The target is the E3 ubiquitin-protein ligase RKP from Arabidopsis thaliana.

Target sequence: KLHGDLDVSVSQREGISVVHHGVGPPIVGLEEFSICGDIRIVKPPLVLESLALFSSARANACIWKGKWMYEVALETSGIQQLGWATLACPFTDQKGVGDADDSYAFDGRRVSKWNKEAEPYGQSWVAGDVIGCCIDLNCDEIYFYRNGVSLGAAFTGIRKLGPGFGYYPAISLSQGERCELNFGAYPF

Starting nanobody, numbered sequentially: QVQLQESGGGLVQAGGSLRLSCTTSGFDFKQFAFSWFRQAPGEEREFVGAISWSGGETDYADSVKGRFTISRDNAKNTFYLQMNSLKTEDTAVYYCAADRGVEYTSPSEYDYWGQGTQVTVSS

Backbone model:
Amino acid sequence: KLHGDLDVSVSQREGISVVHHGVGPPIVGLEEFSICGDIRIVKPPLVLESLALFSSARANACIWKGKWMYEVALETSGIQQLGWATLACPFTDQKGVGDADDSYAFDGRRVSKWNKEAEPYGQSWVAGDVIGCCIDLNCDEIYFYRNGVSLGAAFTGIRKLGPGFGYYPAISLSQGERCELNFGAYPF
Amino acid sequence: QVQLQESGGGLVQAGGSLRLSCTTSGFDFKQFAFSWFRQAPGEEREFVGAISWSGGETDYADSVKGRFTISRDNAKNTFYLQMNSLKTEDTAVYYCAADRGVEYTSPSEYDYWGQGTQVTVSS
Repeated sequence: KLHGDLDVSVSQREGISVVHHGVGPPIVGLEEFSICGDIRIVKPPLVLESLALFSSARANACIWKGKWMYEVALETSGIQQLGWATLACPFTDQKGVGDADDSYAFDGRRVSKWNKEAEPYGQSWVAGDVIGCCIDLNCDEIYFYRNGVSLGAAFTGIRKLGPGFGYYPAISLSQGERCELNFGAYPF
Repeated sequence: QVQLQESGGGLVQAGGSLRLSCTTSGFDFKQFAFSWFRQAPGEEREFVGAISWSGGETDYADSVKGRFTISRDNAKNTFYLQMNSLKTEDTAVYYCAADRGVEYTSPSEYDYWGQGTQVTVSS
């Protein structure tokens, strides 16, 4: 199990650049202002439900160096696209995480990984599963876990964007899909 | 905006063939699974057949197996129902339906539907 080494936020408020692996608040949450679609959010814990036919959201923190992991506890087992996206990744009512080339996703309903196109990957999921979503920018890899068991590297040679550009935890949910996000506020 | 539009229906004699098309727009076609349903007057909408998002799997109602074939053409954003050896009991309005990635046999699971095209099979 991997933790991010994110140490964030105060420097942005004061205009001072602090050398660290990412940008964001000390306690990572969802960037609610930029949600595409319609997501009902319950805090705490952070539980999301898509009320629109397709909804997408990203965390309010990213990294450009080092390793980070977050977990998604599935409350439903339909179409969800779980992974990582840049700030510029376009979310629309038809496109979410993994549908553009600057985003990467795992979808255990279709047992596929998505980066613009789909390839077979992973295992089917069921409600109650915990999916680990991992990025390793030291090795330029994205990989996933299901209930603590590695599914293997999903993507290799991922693009490095440099300081100030990074990868955000990001998810997309079909209508009625529900999940709980853990960005590290409690043990993995 | 998402649209599905059926075409190719009409009047045909028993034993004949028809090919229905469902042309789509407003979504990323390759990510969607598609199904055909049909409804005779006074009946509930019934499953006819489905094709997976990848095109690798198809499924058919028992009443049409061996006679009907579903296919998809991602380049044309269109999927098809080839109906052969038609019987009078195949008379119905045929509807296409779509779901992101998953095909269902129950109409209640679909949010995207066409308007329907009439198929009438005469003896």

All structures and effects on binding described here come from computational prediction, not from laboratory measurement.

## Variant 1: V102Y

Val102, in the binder's CDR3 loop, rests against the target's Ile79 and Arg109. Mutation to tyrosine is predicted to make the binder less potent than the starting design, which remains the baseline. No reliable bound structure emerges, so contacts cannot explain the loss, though the aromatic ring may be too bulky.

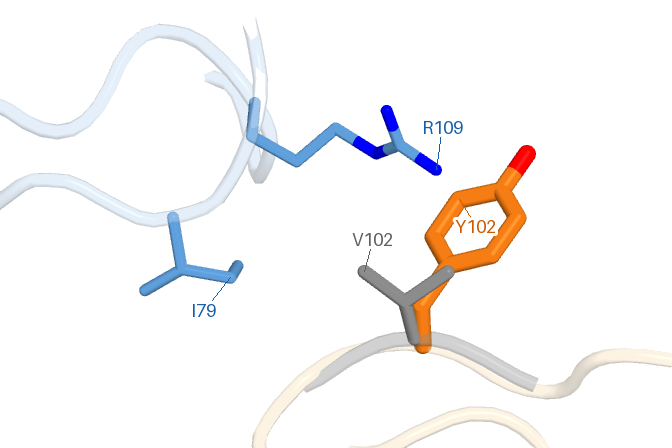
V102Y beside target Ile79 and Arg109, with the old side chain gray, the new one orange and target residues blue. Dashes in these pictures mark polar contacts in a single prediction; some don't hold up in repeat predictions, and the text doesn't count them.

## Variant 2: Q31D

Gln31 in CDR1 hydrogen-bonds to target Asp99, makes a backbone hydrogen bond to Arg110 and lies against Trp114. With aspartate here, the interaction is expected to be disfavoured. The new contacts are uncertain, but repulsion from Asp99 is a plausible cause.

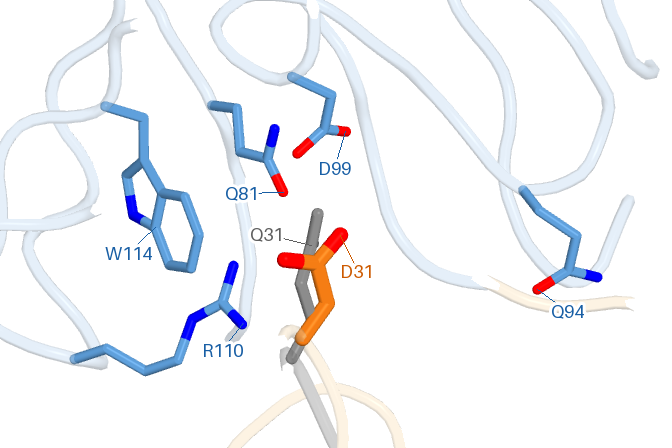
Q31D with target Asp99, Arg110 and Trp114.

## Variant 3: V102I

Isoleucine adds one carbon to the binder's Val102, beside target Ile79 and Arg109. The computed change in binding is negligible, and the baseline stands. Ile102 keeps the Arg109 contact but loses Ile79, which the binder's Arg100 now touches. Packing seems to be redistributed without net gain.

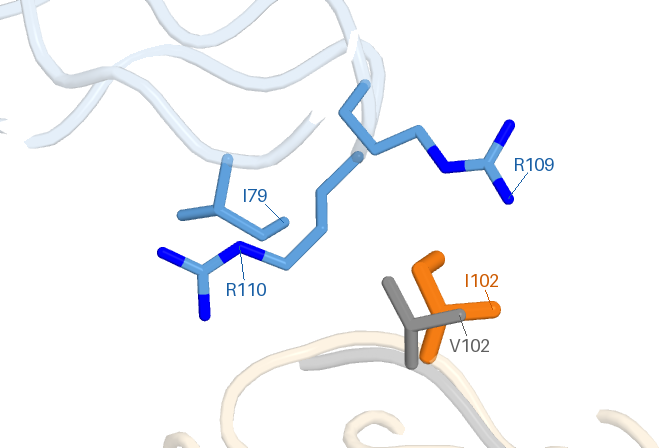
V102I with target Ile79, Arg109 and Arg110.

## Variant 4: V102L

Leucine replaces Val102 against target Ile79 and Arg109, moving the branch point one carbon outward. The mutation is predicted to make the binder more potent, and it enters the baseline. Leu102 keeps both partners, and the binder's Lys30 gains contact with target Glu117. Since isoleucine is the same size, the benefit probably comes from shape.

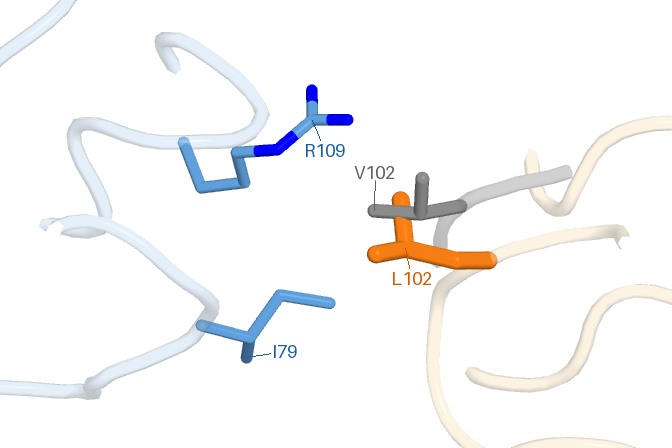
V102L with target Ile79 and Arg109.

## Variant 5: F32H

Phe32 in CDR1 only grazes target Gln94. With histidine in its place, the modelled interaction is disfavoured, so phenylalanine stays. The binder cannot be placed with confidence; perhaps the smaller, more polar ring supports the loop less well.

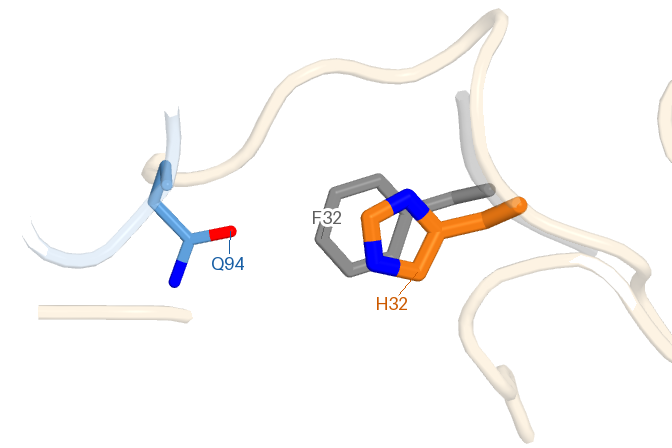
F32H with target Gln94.

## Variant 6: W53L

Tryptophan at position 53 of CDR2 lies against target Arg110, Trp114 and Ala118. For leucine, the predicted change in binding is a large decrease, and the mutation is dropped. There is no dependable structure to inspect, but leucine probably cannot cover the surface that the broad indole ring spans.

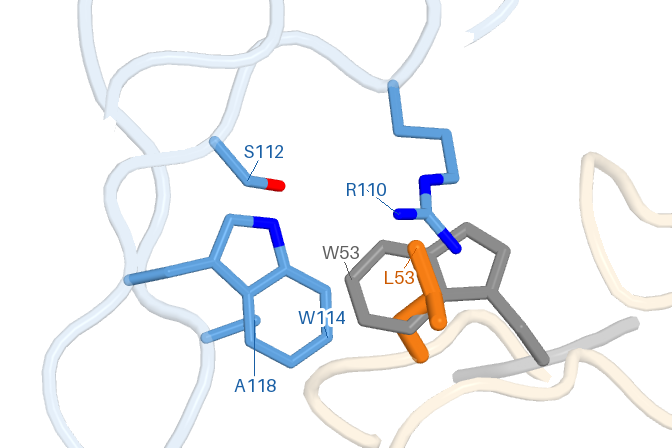
W53L with target Arg110, Ser112, Trp114 and Ala118.

## Variant 7: F32Y

Tyrosine adds a hydroxyl to the binder's Phe32, which makes only glancing contact with target Gln94. The binder is expected to become more potent, and F32Y joins V102L in the baseline. Tyr32 packs against Gln94 and hydrogen-bonds to it, while the binder's Asp28 gains a backbone hydrogen bond to the same residue. Tyrosine likely offers a polar group at a reach that neither phenylalanine nor histidine can match.

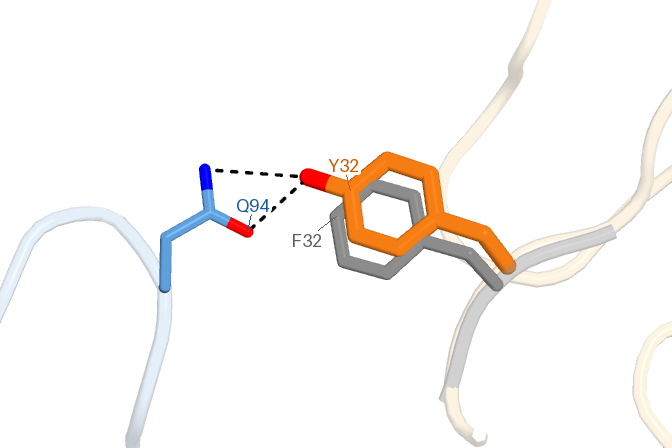
F32Y with target Gln94.

## Variant 8: Q31Y

In this baseline, the binder's Gln31 hydrogen-bonds to both Asp99 and Arg110 of the target and leans on Trp114. With tyrosine substituted, the interaction is predicted to be strongly disfavoured, and the baseline is unchanged. The bound arrangement is unresolved, but the long, rigid side chain may not fit where those bonds form.

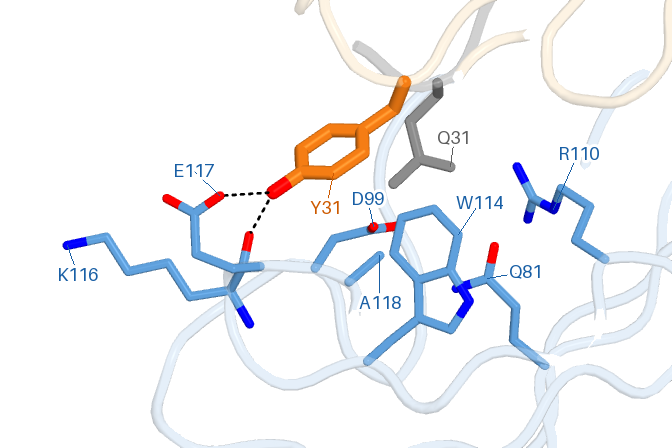
Q31Y with target residues including Asp99, Arg110 and Trp114.

## Variant 9: L102R

Arginine replaces the binder's Leu102, which contacts target Ile79 and Arg109. The computed effect on binding is a decrease, so leucine is kept. Arg102 still touches Arg109, bringing like charges together, and loses Ile79. The binder's Asp28 also loses its bond to target Gln94, and Lys30 moves away from target Lys95 and Glu117. Repulsion and poorer hydrophobic packing probably both contribute.

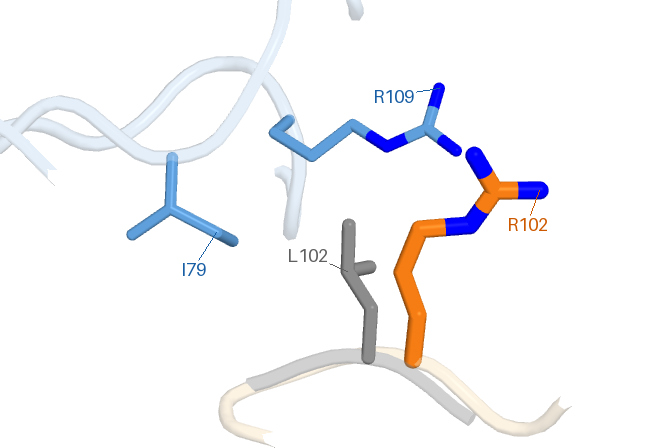
L102R with target Ile79 and Arg109.

## Variant 10: F27Y

Phe27 in CDR1 now just brushes target Gln94. Tyrosine here is predicted to render the binder far less potent and is not retained. No trustworthy complex results, and so slight a contact does not explain the loss. Phe27 may help shape CDR1 from a site with no room for a hydroxyl.

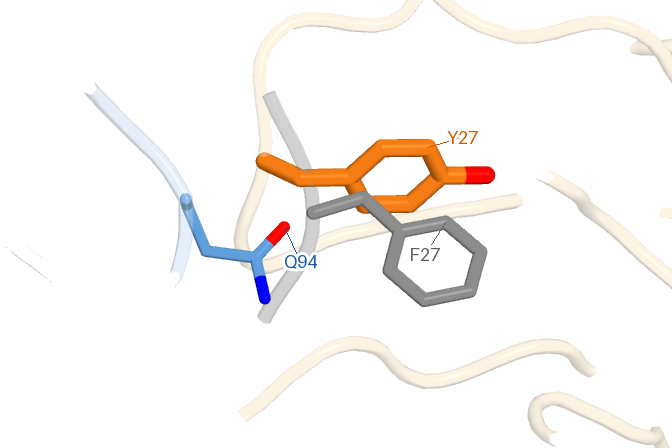
F27Y with target Gln94.

## Variant 11: G101N

Gly101 in CDR3 lightly touches target Ile79 and Arg110. With asparagine, the modelled interaction is heavily disfavoured, and glycine remains. The variant's placement is doubtful. The loop may need a backbone conformation that suits glycine, or there may be too little space for a side chain.

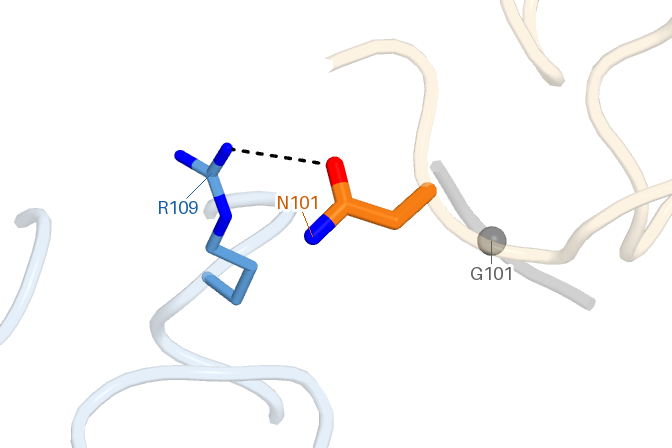
G101N with target Arg109, the old binder overlaid on the new pose.

## Variant 12: Q31H

Histidine replaces the binder's Gln31 among target Asp99, Arg110 and Trp114. The predicted change in binding is a large increase, and Q31H is added to the baseline. His31 preserves the hydrogen bonds and the Trp114 contact and also packs against Asp99. Nearby, the binder's Asp28 settles against target Gln94 and Lys95. The compact imidazole can both donate and accept hydrogen bonds, and it probably fills the site more snugly than glutamine without tyrosine's bulk.

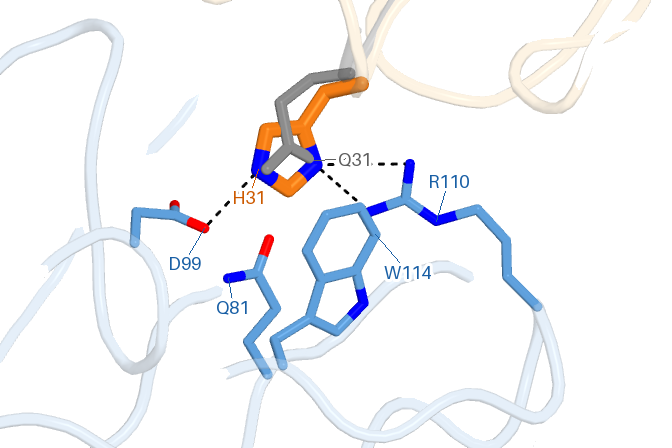
Q31H with target Gln81, Asp99, Arg110 and Trp114.

## Variant 13: R100I

Arg100 in CDR3 forms a salt bridge with target Asp99, hydrogen-bonds to Gln81 and the Gln94 backbone, and rests on Phe54, although it lies near the like-charged Arg110. Isoleucine is expected to leave the binder much less potent, so arginine stays. No clear binding mode is found, but a short hydrocarbon cannot supply those polar interactions, which presumably outweigh any repulsion.

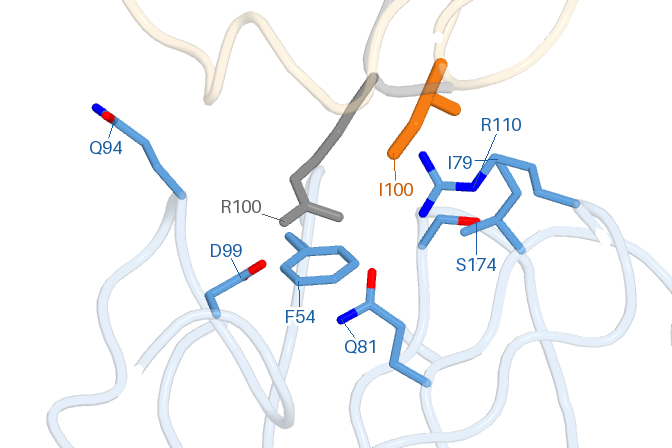
R100I with target residues including Phe54, Gln81, Gln94, Asp99 and Arg110.

## Variant 14: H31D

The binder's His31 bonds to target Asp99 and Arg110 and sits against Trp114. With aspartate, the interaction is computed to be strongly disfavoured, and histidine is retained. The structure is too uncertain to read, but the result agrees with Q31D in suggesting that negative charge is unwelcome so close to Asp99.

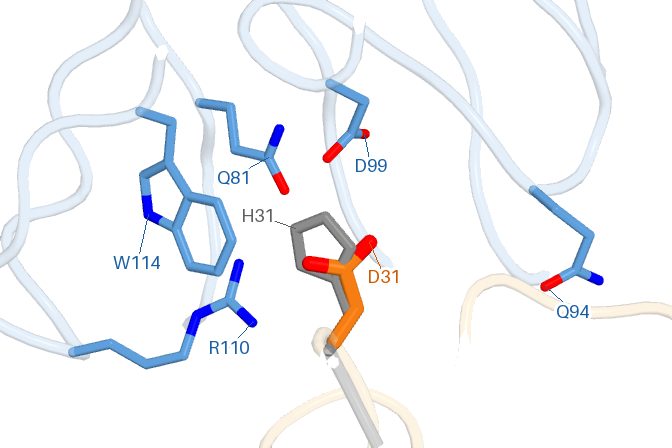
H31D with target Asp99, Arg110 and Trp114.

## The resulting design

The best design carries Q31H, F32Y and V102L. It is predicted to bind far better than the start, through a confidently modelled interface.

Final sequence: QVQLQESGGGLVQAGGSLRLSCTTSGFDFKHYAFSWFRQAPGEEREFVGAISWSGGETDYADSVKGRFTISRDNAKNTFYLQMNSLKTEDTAVYYCAADRGLEYTSPSEYDYWGQGTQVTVSS

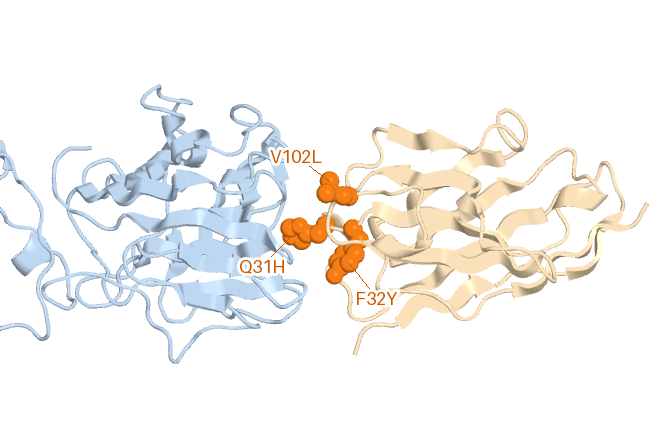
The final complex, with the target pale blue, the binder pale orange and side chains that differ from the start as orange spheres.

## What RKP wants from a binder

The predictions favour a binder that engages target Asp99 with both Arg100 and a compact hydrogen-bonding residue at position 31, best of all histidine among those tried. Around this core, they favour Tyr32 to bond with target Gln94, the broad ring of Trp53 over target Arg110, Trp114 and Ala118, and a medium-sized aliphatic residue, preferably Leu102, against target Ile79 and Arg109. The binder's Asp28 adds a salt bridge to target Lys95, while its Asp111 and Tyr112 rest on target Leu53.

The predictions also favour keeping the binder's Phe27 and Gly101, despite their sparse contacts. They argue against aspartate or tyrosine at position 31, histidine at 32, tyrosine or arginine at 102, and smaller aliphatic replacements for Trp53 or Arg100.